Interviewer: The target is a DUF4258 domain-containing protein from Thermodesulfobacteriota.

Target sequence: MIEEIRKKVKTGDYRLTLHAFERCVERDISPDELKEVIISGEIIESYPEDKYGPSCLIWGMTERGRILHVQCSLNPIWIITAYDPTLNPEEWDADFKRRQ

Starting nanobody, numbered sequentially along the chain: QVKLEESGGGLVQAGGSLRLSCAASGSIDYIKSMGWFRQAPGKEREFVADILYAFEKPYYADSVKGRFTIYRDNYKNTVYLQMNSLKPEDTAVYYCNAKLEWSRNDYWGQGTQVTVSS

Predicted starting complex, target first:
């Protein structure tokens, strides 16, 4: 699953929702950082019955060491949102991979 | 934390209209959807409508399609429910609901009473 997502992201076969774009601007998350997280990261949650269609949450670290979560749909791939989970540390474990 | 404040409820005759408002404050940057549920006396809380911020896509319960419209004001983090052609069976307490990007739990307002007389 994640290898198919990585393949499509590497070839530009994905889109950002307007919401995701606006949130990335507000949160200072670059398109390069989104790709870094998706290509090197791992799926930490799956949402097979999401209203967006099947989607997942990807955890990853940017080249500068920033932890991000990226939610994306599957087939087609839409970036639904992205955020820095360290800004809400009470919601996550020490690695920011599991909910508390 | 997100705080939700509803307004716009009241008494209206059947066939009439009301507009509900819900203003969000607090951690509003992380809201991914807002919507409305309702609860009539002696019944379970039921879904009415919501709007997903990604795609700006509204969803409606079958019982309200064509009569109710949900929309939002991006600048005020306020969602509205325009309720037209109201029926006595629409009588309920209407609750605003918000979902955050990371949270498993929903946030709820205190509710606003809508009463539709015949």
């Amino acid at each position: 699953m994640i290898e198919e997502i990585r393949k499509k992201v590497k070839t530009g076969d994905y889109r950002l929702t307007l919401h995701a774009f606006e949130r990335c601007v507000e949160r200072d998350i670059s398109p390069d950082e989104l790709k870094e997280v998706i290509i090197s990261g791992e799926i930490i949650e799956s949402y097979p019955e999401d209203k967006y269609g099947p989607s997942c949450l990807i955890w990853g670290m940017t080249e500068r060491g920033r932890i991000l979560h990226v939610q994306c749909s599957l087939n087609p791939i839409w970036i639904i949102t992205a955020y820095d989970p360290t800004l809400n540390p009470e919601e996550w474990d020490a690695d920011f991979k599991r909910r508390q | 934390q997100v705080k939700l404040e509803e307004s716009g409820g009241g008494l209206v005759q059947a066939g009439g209209s009301l507009r509900l408002s819900c203003a969000a404050s607090g951690s509003i940057d992380y809201i991914k959807s807002m919507g409305w549920f309702r609860q009539a006396p002696g019944k379970e809380r039921e879904f009415v409508a919501d709007i997903l911020y990604a795609f700006e896509k509204p969803y409606y319960a079958d019982s309200v399609k064509g009569r109710f419209t949900i929309y939002r004001d991006n600048y005020k983090n306020t969602v509205y429910l325009q309720m037209n052609s109201l029926k006595p069976e629409d009588t309920a307490v209407y609750y605003c609901n918000a979902k955050l990007e990371w949270s498993r739990n929903d946030y709820w307002g205190q509710g606003t009473q809508v009463t539709v007389s015949s």

Designer: All structures and changes in binding here are predictions, not measurements.

Interviewer: What does D50N do in CDR2?

Designer: It is predicted to destabilize the complex greatly. Asp50 forms a salt bridge with the target's Lys51, and with asparagine there is no reliable binding pose. The side chains are similar in size, so the lost charge is the likely cause. The starting design remains our reference, the best so far.

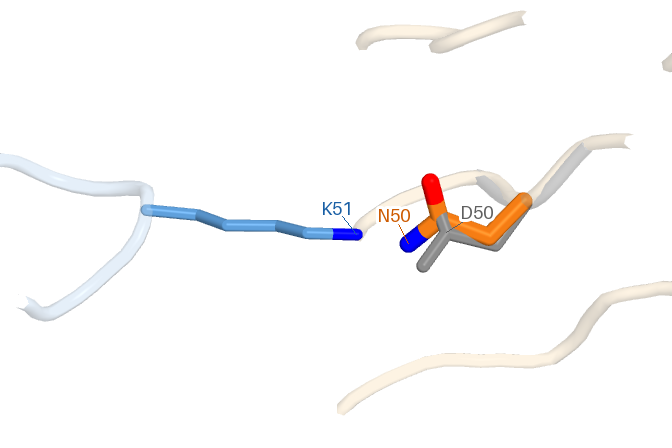
D50N is overlaid on the earlier pose near the target's Lys51, with the old side chain gray, the new one orange and target residues blue. Only one of the repeated predictions is pictured each time, with dashes for its possible hydrogen bonds; the text counts only contacts that most of the models share.

Interviewer: And L52A, in the same loop?

Designer: It ranks about the same and is not kept. Leu52 rests against the target's Lys51 and Tyr52, while alanine reaches only the tyrosine. The binder's Asp50 and Tyr59 gain contact with that tyrosine as Ala54 and Phe55 lose it, so the changes may cancel out.

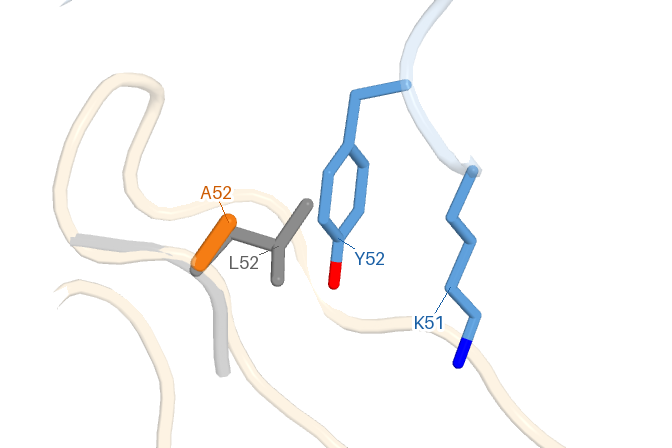
L52A is shown with the target's Lys51 and Tyr52.

Interviewer: How does E101Y fare in CDR3?

Designer: It ranks far worse. Glu101 hydrogen-bonds to the target's His19 and Thr81, pairs with Arg27, and lies against Thr81 and Tyr83. A bulky, neutral tyrosine probably cannot serve that polar network, and no dependable pose emerges.

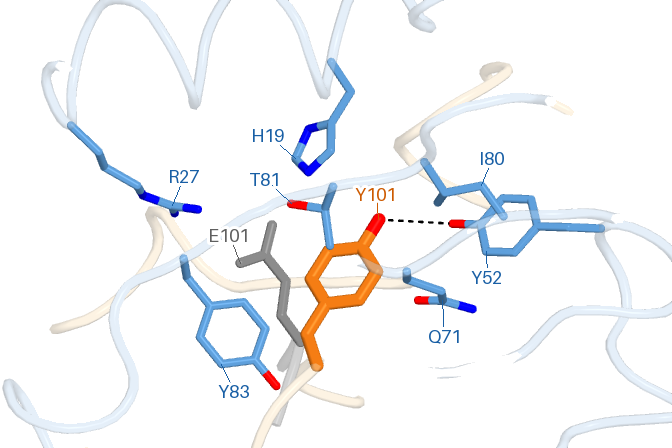
E101Y is shown among target residues including His19, Arg27, Thr81 and Tyr83.

Interviewer: What about A54Y in CDR2?

Designer: That is computed to be unfavorable. Ala54 sits against the target's Thr17 and Tyr52. The variant's placement is uncertain, so I can only infer that the ring is too large for the space.

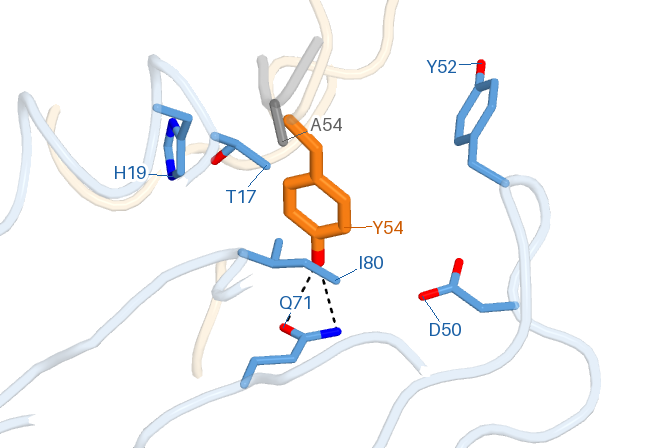
A54Y is shown among target residues including Thr17, Tyr52 and Ile80.

Interviewer: What happens with S33T in CDR1?

Designer: The variant ranks better and becomes the reference. Ser33 has no consistent target contact, and threonine only grazes the target's Tyr52. Asp50 gains a hydrogen bond to that tyrosine, though the binder's Leu52, Ala54 and Phe55 lose some packing. The extra methyl group may help indirectly by shifting its neighbors.

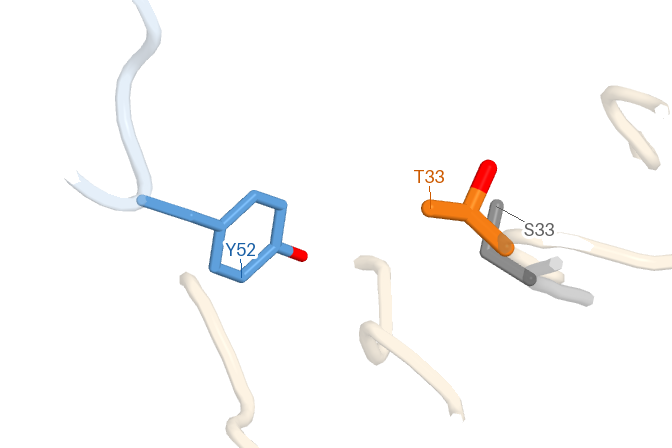
S33T is shown beside the target's Tyr52.

Interviewer: And W102Y in CDR3?

Designer: It is predicted to stabilize the complex, and we carry it forward. Like tryptophan, tyrosine lies against the target's Tyr83, Asn88 and Glu91 and keeps a backbone hydrogen bond to Arg99. It adds a hydrogen bond to Asn88, which plausibly helps. The binder's Ser103 also gains one to Glu91, and Lys57 gains a backbone hydrogen bond with the target's Tyr52.

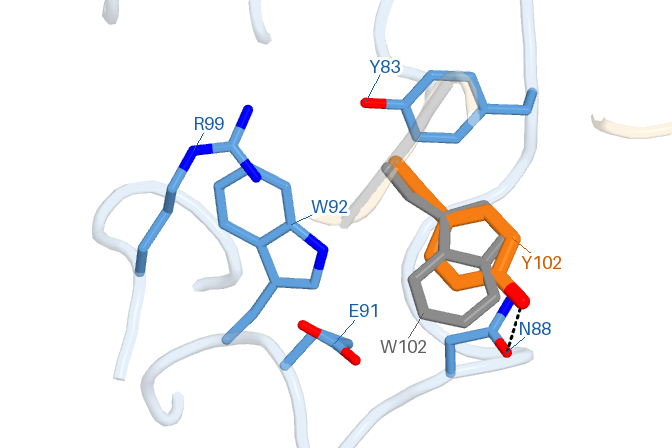
W102Y is shown with the target's Tyr83, Asn88, Glu91, Trp92 and Arg99.

Interviewer: Back in CDR2, what does P58F do?

Designer: It ranks worse. Pro58 just brushes the target's Tyr52, and phenylalanine finds no lasting contact. Although other binder residues gain packing, Asp50 loses its hydrogen bonds and packing with that tyrosine. Proline's rigidity may hold the loop in a shape that suits Asp50.

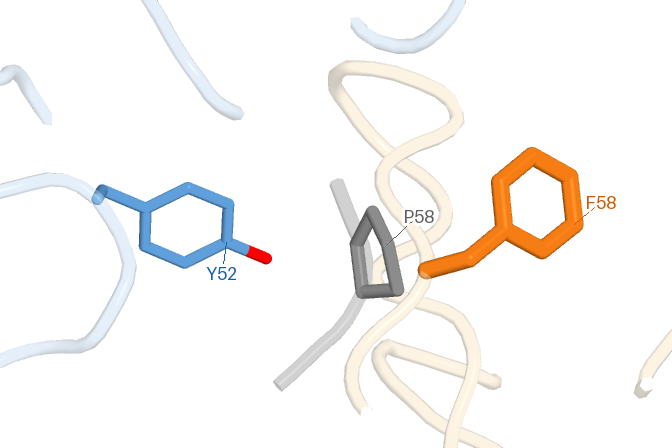
P58F is shown near the target's Tyr52.

Interviewer: What if F55T and Y59E come together?

Designer: The pair is computed to be highly unfavorable. In the reference, Phe55 covers the target's Thr17, Trp78 and Ile80, while Tyr59 leans on its Lys51 and Tyr52. The variant has no trustworthy pose. Removing both rings probably sacrifices much buried surface, but I cannot divide the blame.

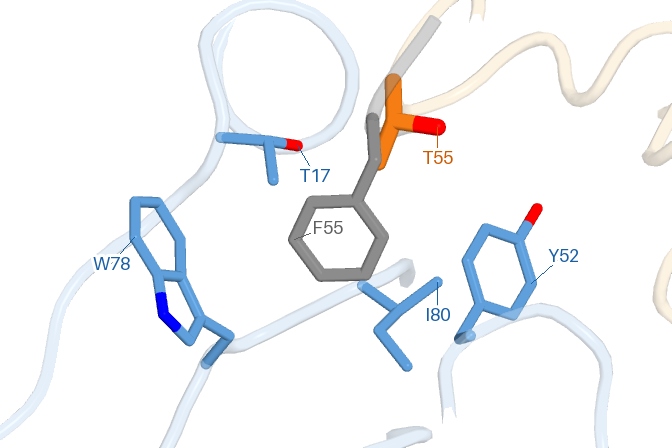
F55T is shown with the target's Thr17, Tyr52, Trp78 and Ile80.

Interviewer: And D50R with I51L?

Designer: That variant ranks far worse, with no credible pose. Asp50 engages the target's Lys51 and Tyr52, whereas Ile51 hardly meets that tyrosine. Arginine would put a positive charge beside the lysine. Given D50N, losing the acid is the likelier cause, although I51L is not tested alone.

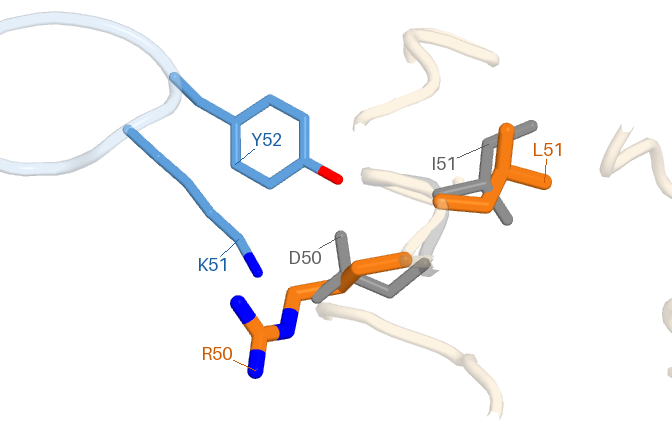
D50R and I51L are overlaid on the earlier pose beside the target's Lys51 and Tyr52.

Interviewer: How about R104E in CDR3?

Designer: It is computed to be essentially neutral, so Arg104 stays. Arginine lies against the target's Arg99 despite their like charges, and forms a salt bridge with Glu45. Glutamate keeps the packing and pairs with Arg99 instead. Trading one salt bridge for another may explain the tie.

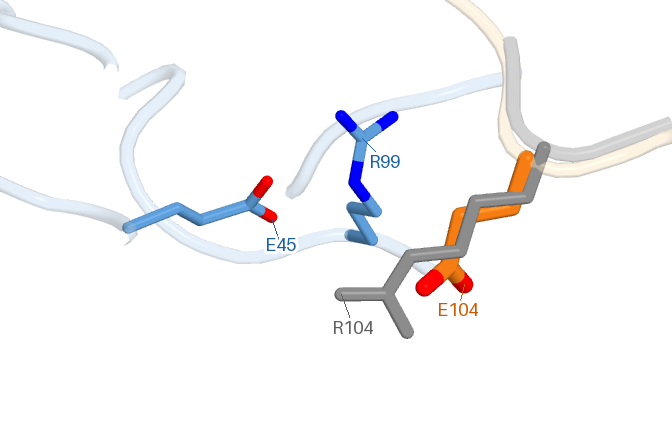
R104E is shown with the target's Glu45 and Arg99.

Interviewer: What comes of combining L52I, Y53I and Y59F?

Designer: Together they are predicted to destabilize the complex severely. Ile52 still meets the target's Tyr52, but Ile53 barely reaches His19, where Tyr53 sits snugly. Phe59 keeps contact with the target's tyrosine and loses Lys51. The binder's Asp50 and Lys57 also lose backbone hydrogen bonds with that tyrosine. CDR2 seems to loosen broadly, with no single mutation identifiable as the cause.

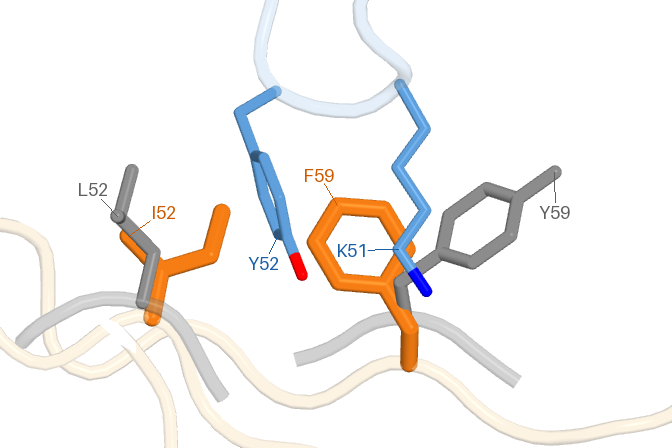
Y59F and L52I are shown with the target's Lys51 and Tyr52.

Interviewer: What about D29R and K32I in CDR1?

Designer: This variant ranks far better and is the new reference. Asp29 sits near the target's Glu26, a like charge. Arginine makes that a salt bridge and keeps the backbone hydrogen bond to Arg27, though it comes close to Arg23. Lys32 only skims the target's Gln71, whereas isoleucine settles against His19. Both charge pairing and nonpolar packing could contribute.

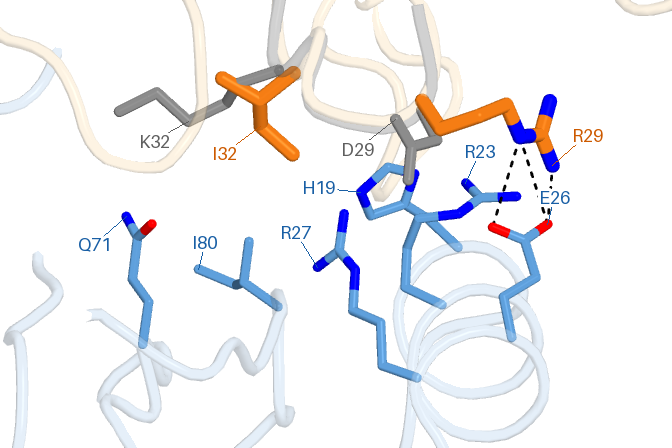
D29R and K32I are shown among target residues including His19, Arg23, Glu26 and Arg27.

Interviewer: What does Y59D do in CDR2?

Designer: It is computed to be unfavorable. Aspartate still touches the target's Lys51 and Tyr52 and even adds a salt bridge to the lysine, while the binder's Ala54 loses contact with Ile80. Perhaps the ring's broad surface is worth more than another acid beside a lysine already paired with Asp50.

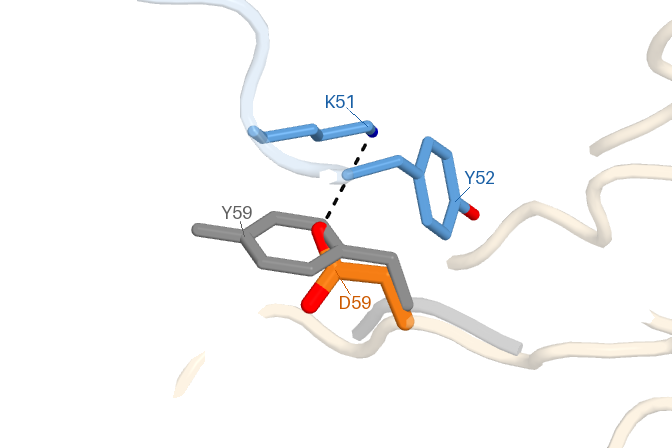
Y59D is shown with the target's Lys51 and Tyr52.

Interviewer: And E56D in CDR2 with N105R in CDR3?

Designer: The ranking is about unchanged, so the pair is set aside. Neither acid at position 56 holds a target contact. Arg105 forms a salt bridge with the target's Glu91, which Asn105 does not engage, and the binder's Leu52 gains a backbone hydrogen bond with the target's Tyr52. The contacts do not explain why this brings no gain.

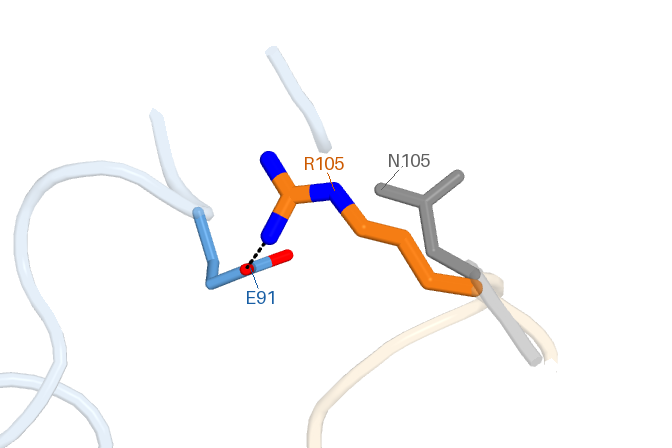
N105R is shown beside the target's Glu91.

Interviewer: How does Y30F fare in CDR1?

Designer: It ranks worse. Both rings lie against the target's Arg27, so the contacts offer no explanation. The hydroxyl may suit the polar surroundings, but that is a guess.

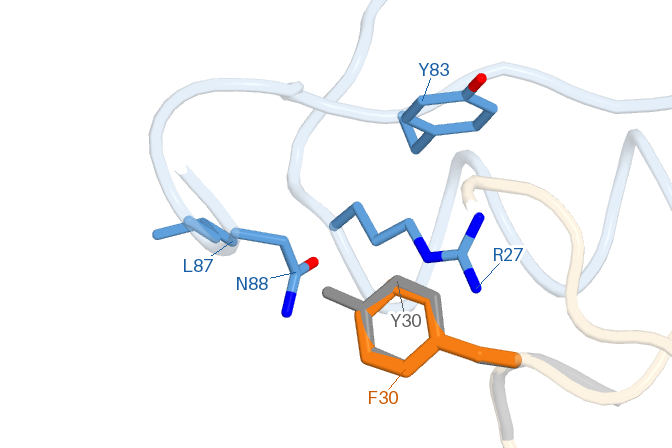
Y30F is shown with the target's Arg27, Tyr83, Leu87 and Asn88.

Interviewer: And R29E, next door?

Designer: It is predicted to destabilize the complex. The backbone hydrogen bond to the target's Arg27 survives, but the salt bridge to Glu26 disappears. That suggests a positive charge is useful here, even with the target's Arg23 nearby.

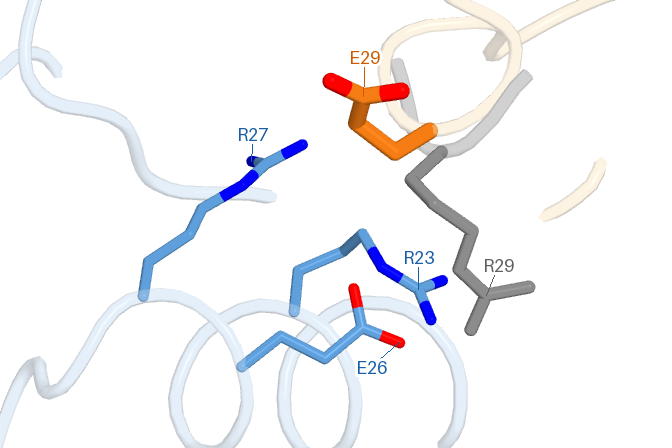
R29E is shown with the target's Arg23, Glu26 and Arg27.

Interviewer: What happens when L52Y joins E56D and N105R?

Designer: The variant ranks better, and all three mutations enter the reference. The binder's new Tyr52 lies against the target's Tyr52, as leucine does, and Thr33 now packs there too. Asp56 still lacks a stable contact, and Arg105 again pairs with the target's Glu91. Ala54 loses its packing and Asp50 a backbone hydrogen bond. Since the other two mutations are neutral together, L52Y appears to make the difference in this background, perhaps through ring-to-ring contact.

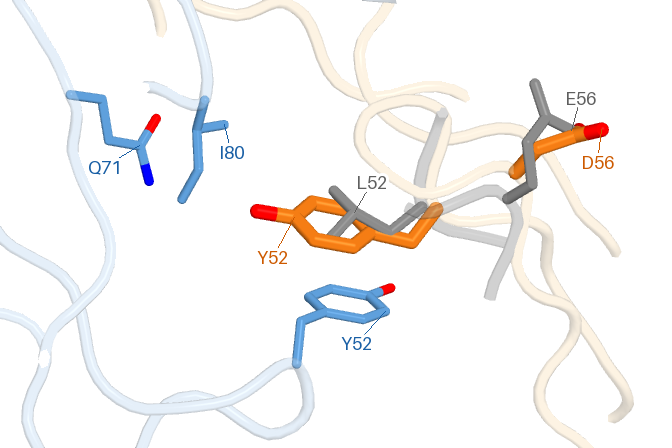
L52Y and E56D are shown with the target's Tyr52, Gln71 and Ile80.

Interviewer: What about R29D, Y30S and Y102W together?

Designer: The combination is computed to be unfavorable. Asp29 gives up the salt bridge and faces the like charge of the target's Glu26, while its backbone hydrogen bond moves from Arg27 to Arg23. Ser30 scarcely reaches Arg27, and Trp102 lacks the hydrogen bond to Asn88. The binder's Phe47 gains contact with the target's Lys51. The losses echo earlier variants, but their shares cannot be separated.

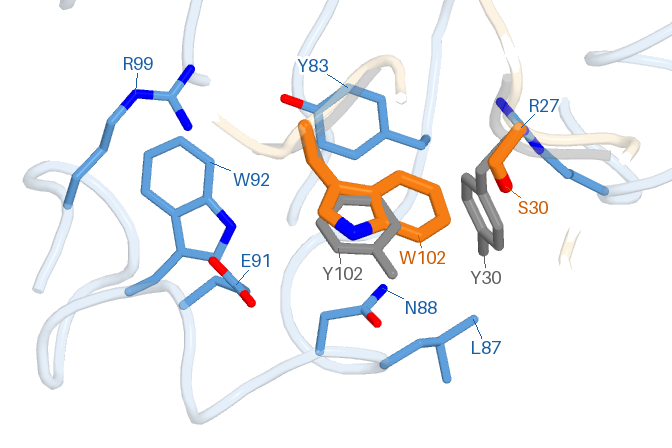
Y102W and Y30S are shown among target residues including Arg27, Tyr83, Asn88 and Glu91.

Interviewer: Which design is best overall?

Designer: The one carrying D29R, K32I, S33T, L52Y, E56D, W102Y and N105R. It ranks far better than the start, and its interface is predicted with confidence.

Final sequence: QVKLEESGGGLVQAGGSLRLSCAASGSIRYIITMGWFRQAPGKEREFVADIYYAFDKPYYADSVKGRFTIYRDNYKNTVYLQMNSLKPEDTAVYYCNAKLEYSRRDYWGQGTQVTVSS

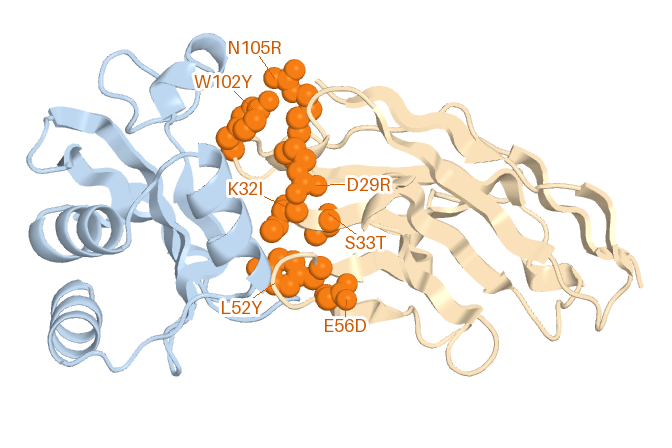
The whole final complex is shown with the target pale blue, the binder pale orange and side chains that differ from the start as orange spheres.

Interviewer: What does this target want from a binder?

Designer: The predictions favor two acidic anchors: Asp50 facing the target's Lys51 and Tyr52, and Glu101 among its His19, Arg27 and Thr81. Around them they favor rings: tyrosine at binder position 30 against Arg27, at 52 and 59 against the target's Tyr52, and at 102 against Tyr83 and Asn88. Phe55 covers the target's Thr17 and Trp78, though it is never changed alone. In CDR1, they favor arginine at 29 opposite Glu26, together with isoleucine at 32 against His19, and threonine at 33.

They argue against removing either anchor's charge, putting an acid at 29 or 59, placing a large ring at 54 or 58, or dropping Tyr30's hydroxyl. Position 104 tolerates either charge, and a new salt bridge alone does not guarantee better predicted binding.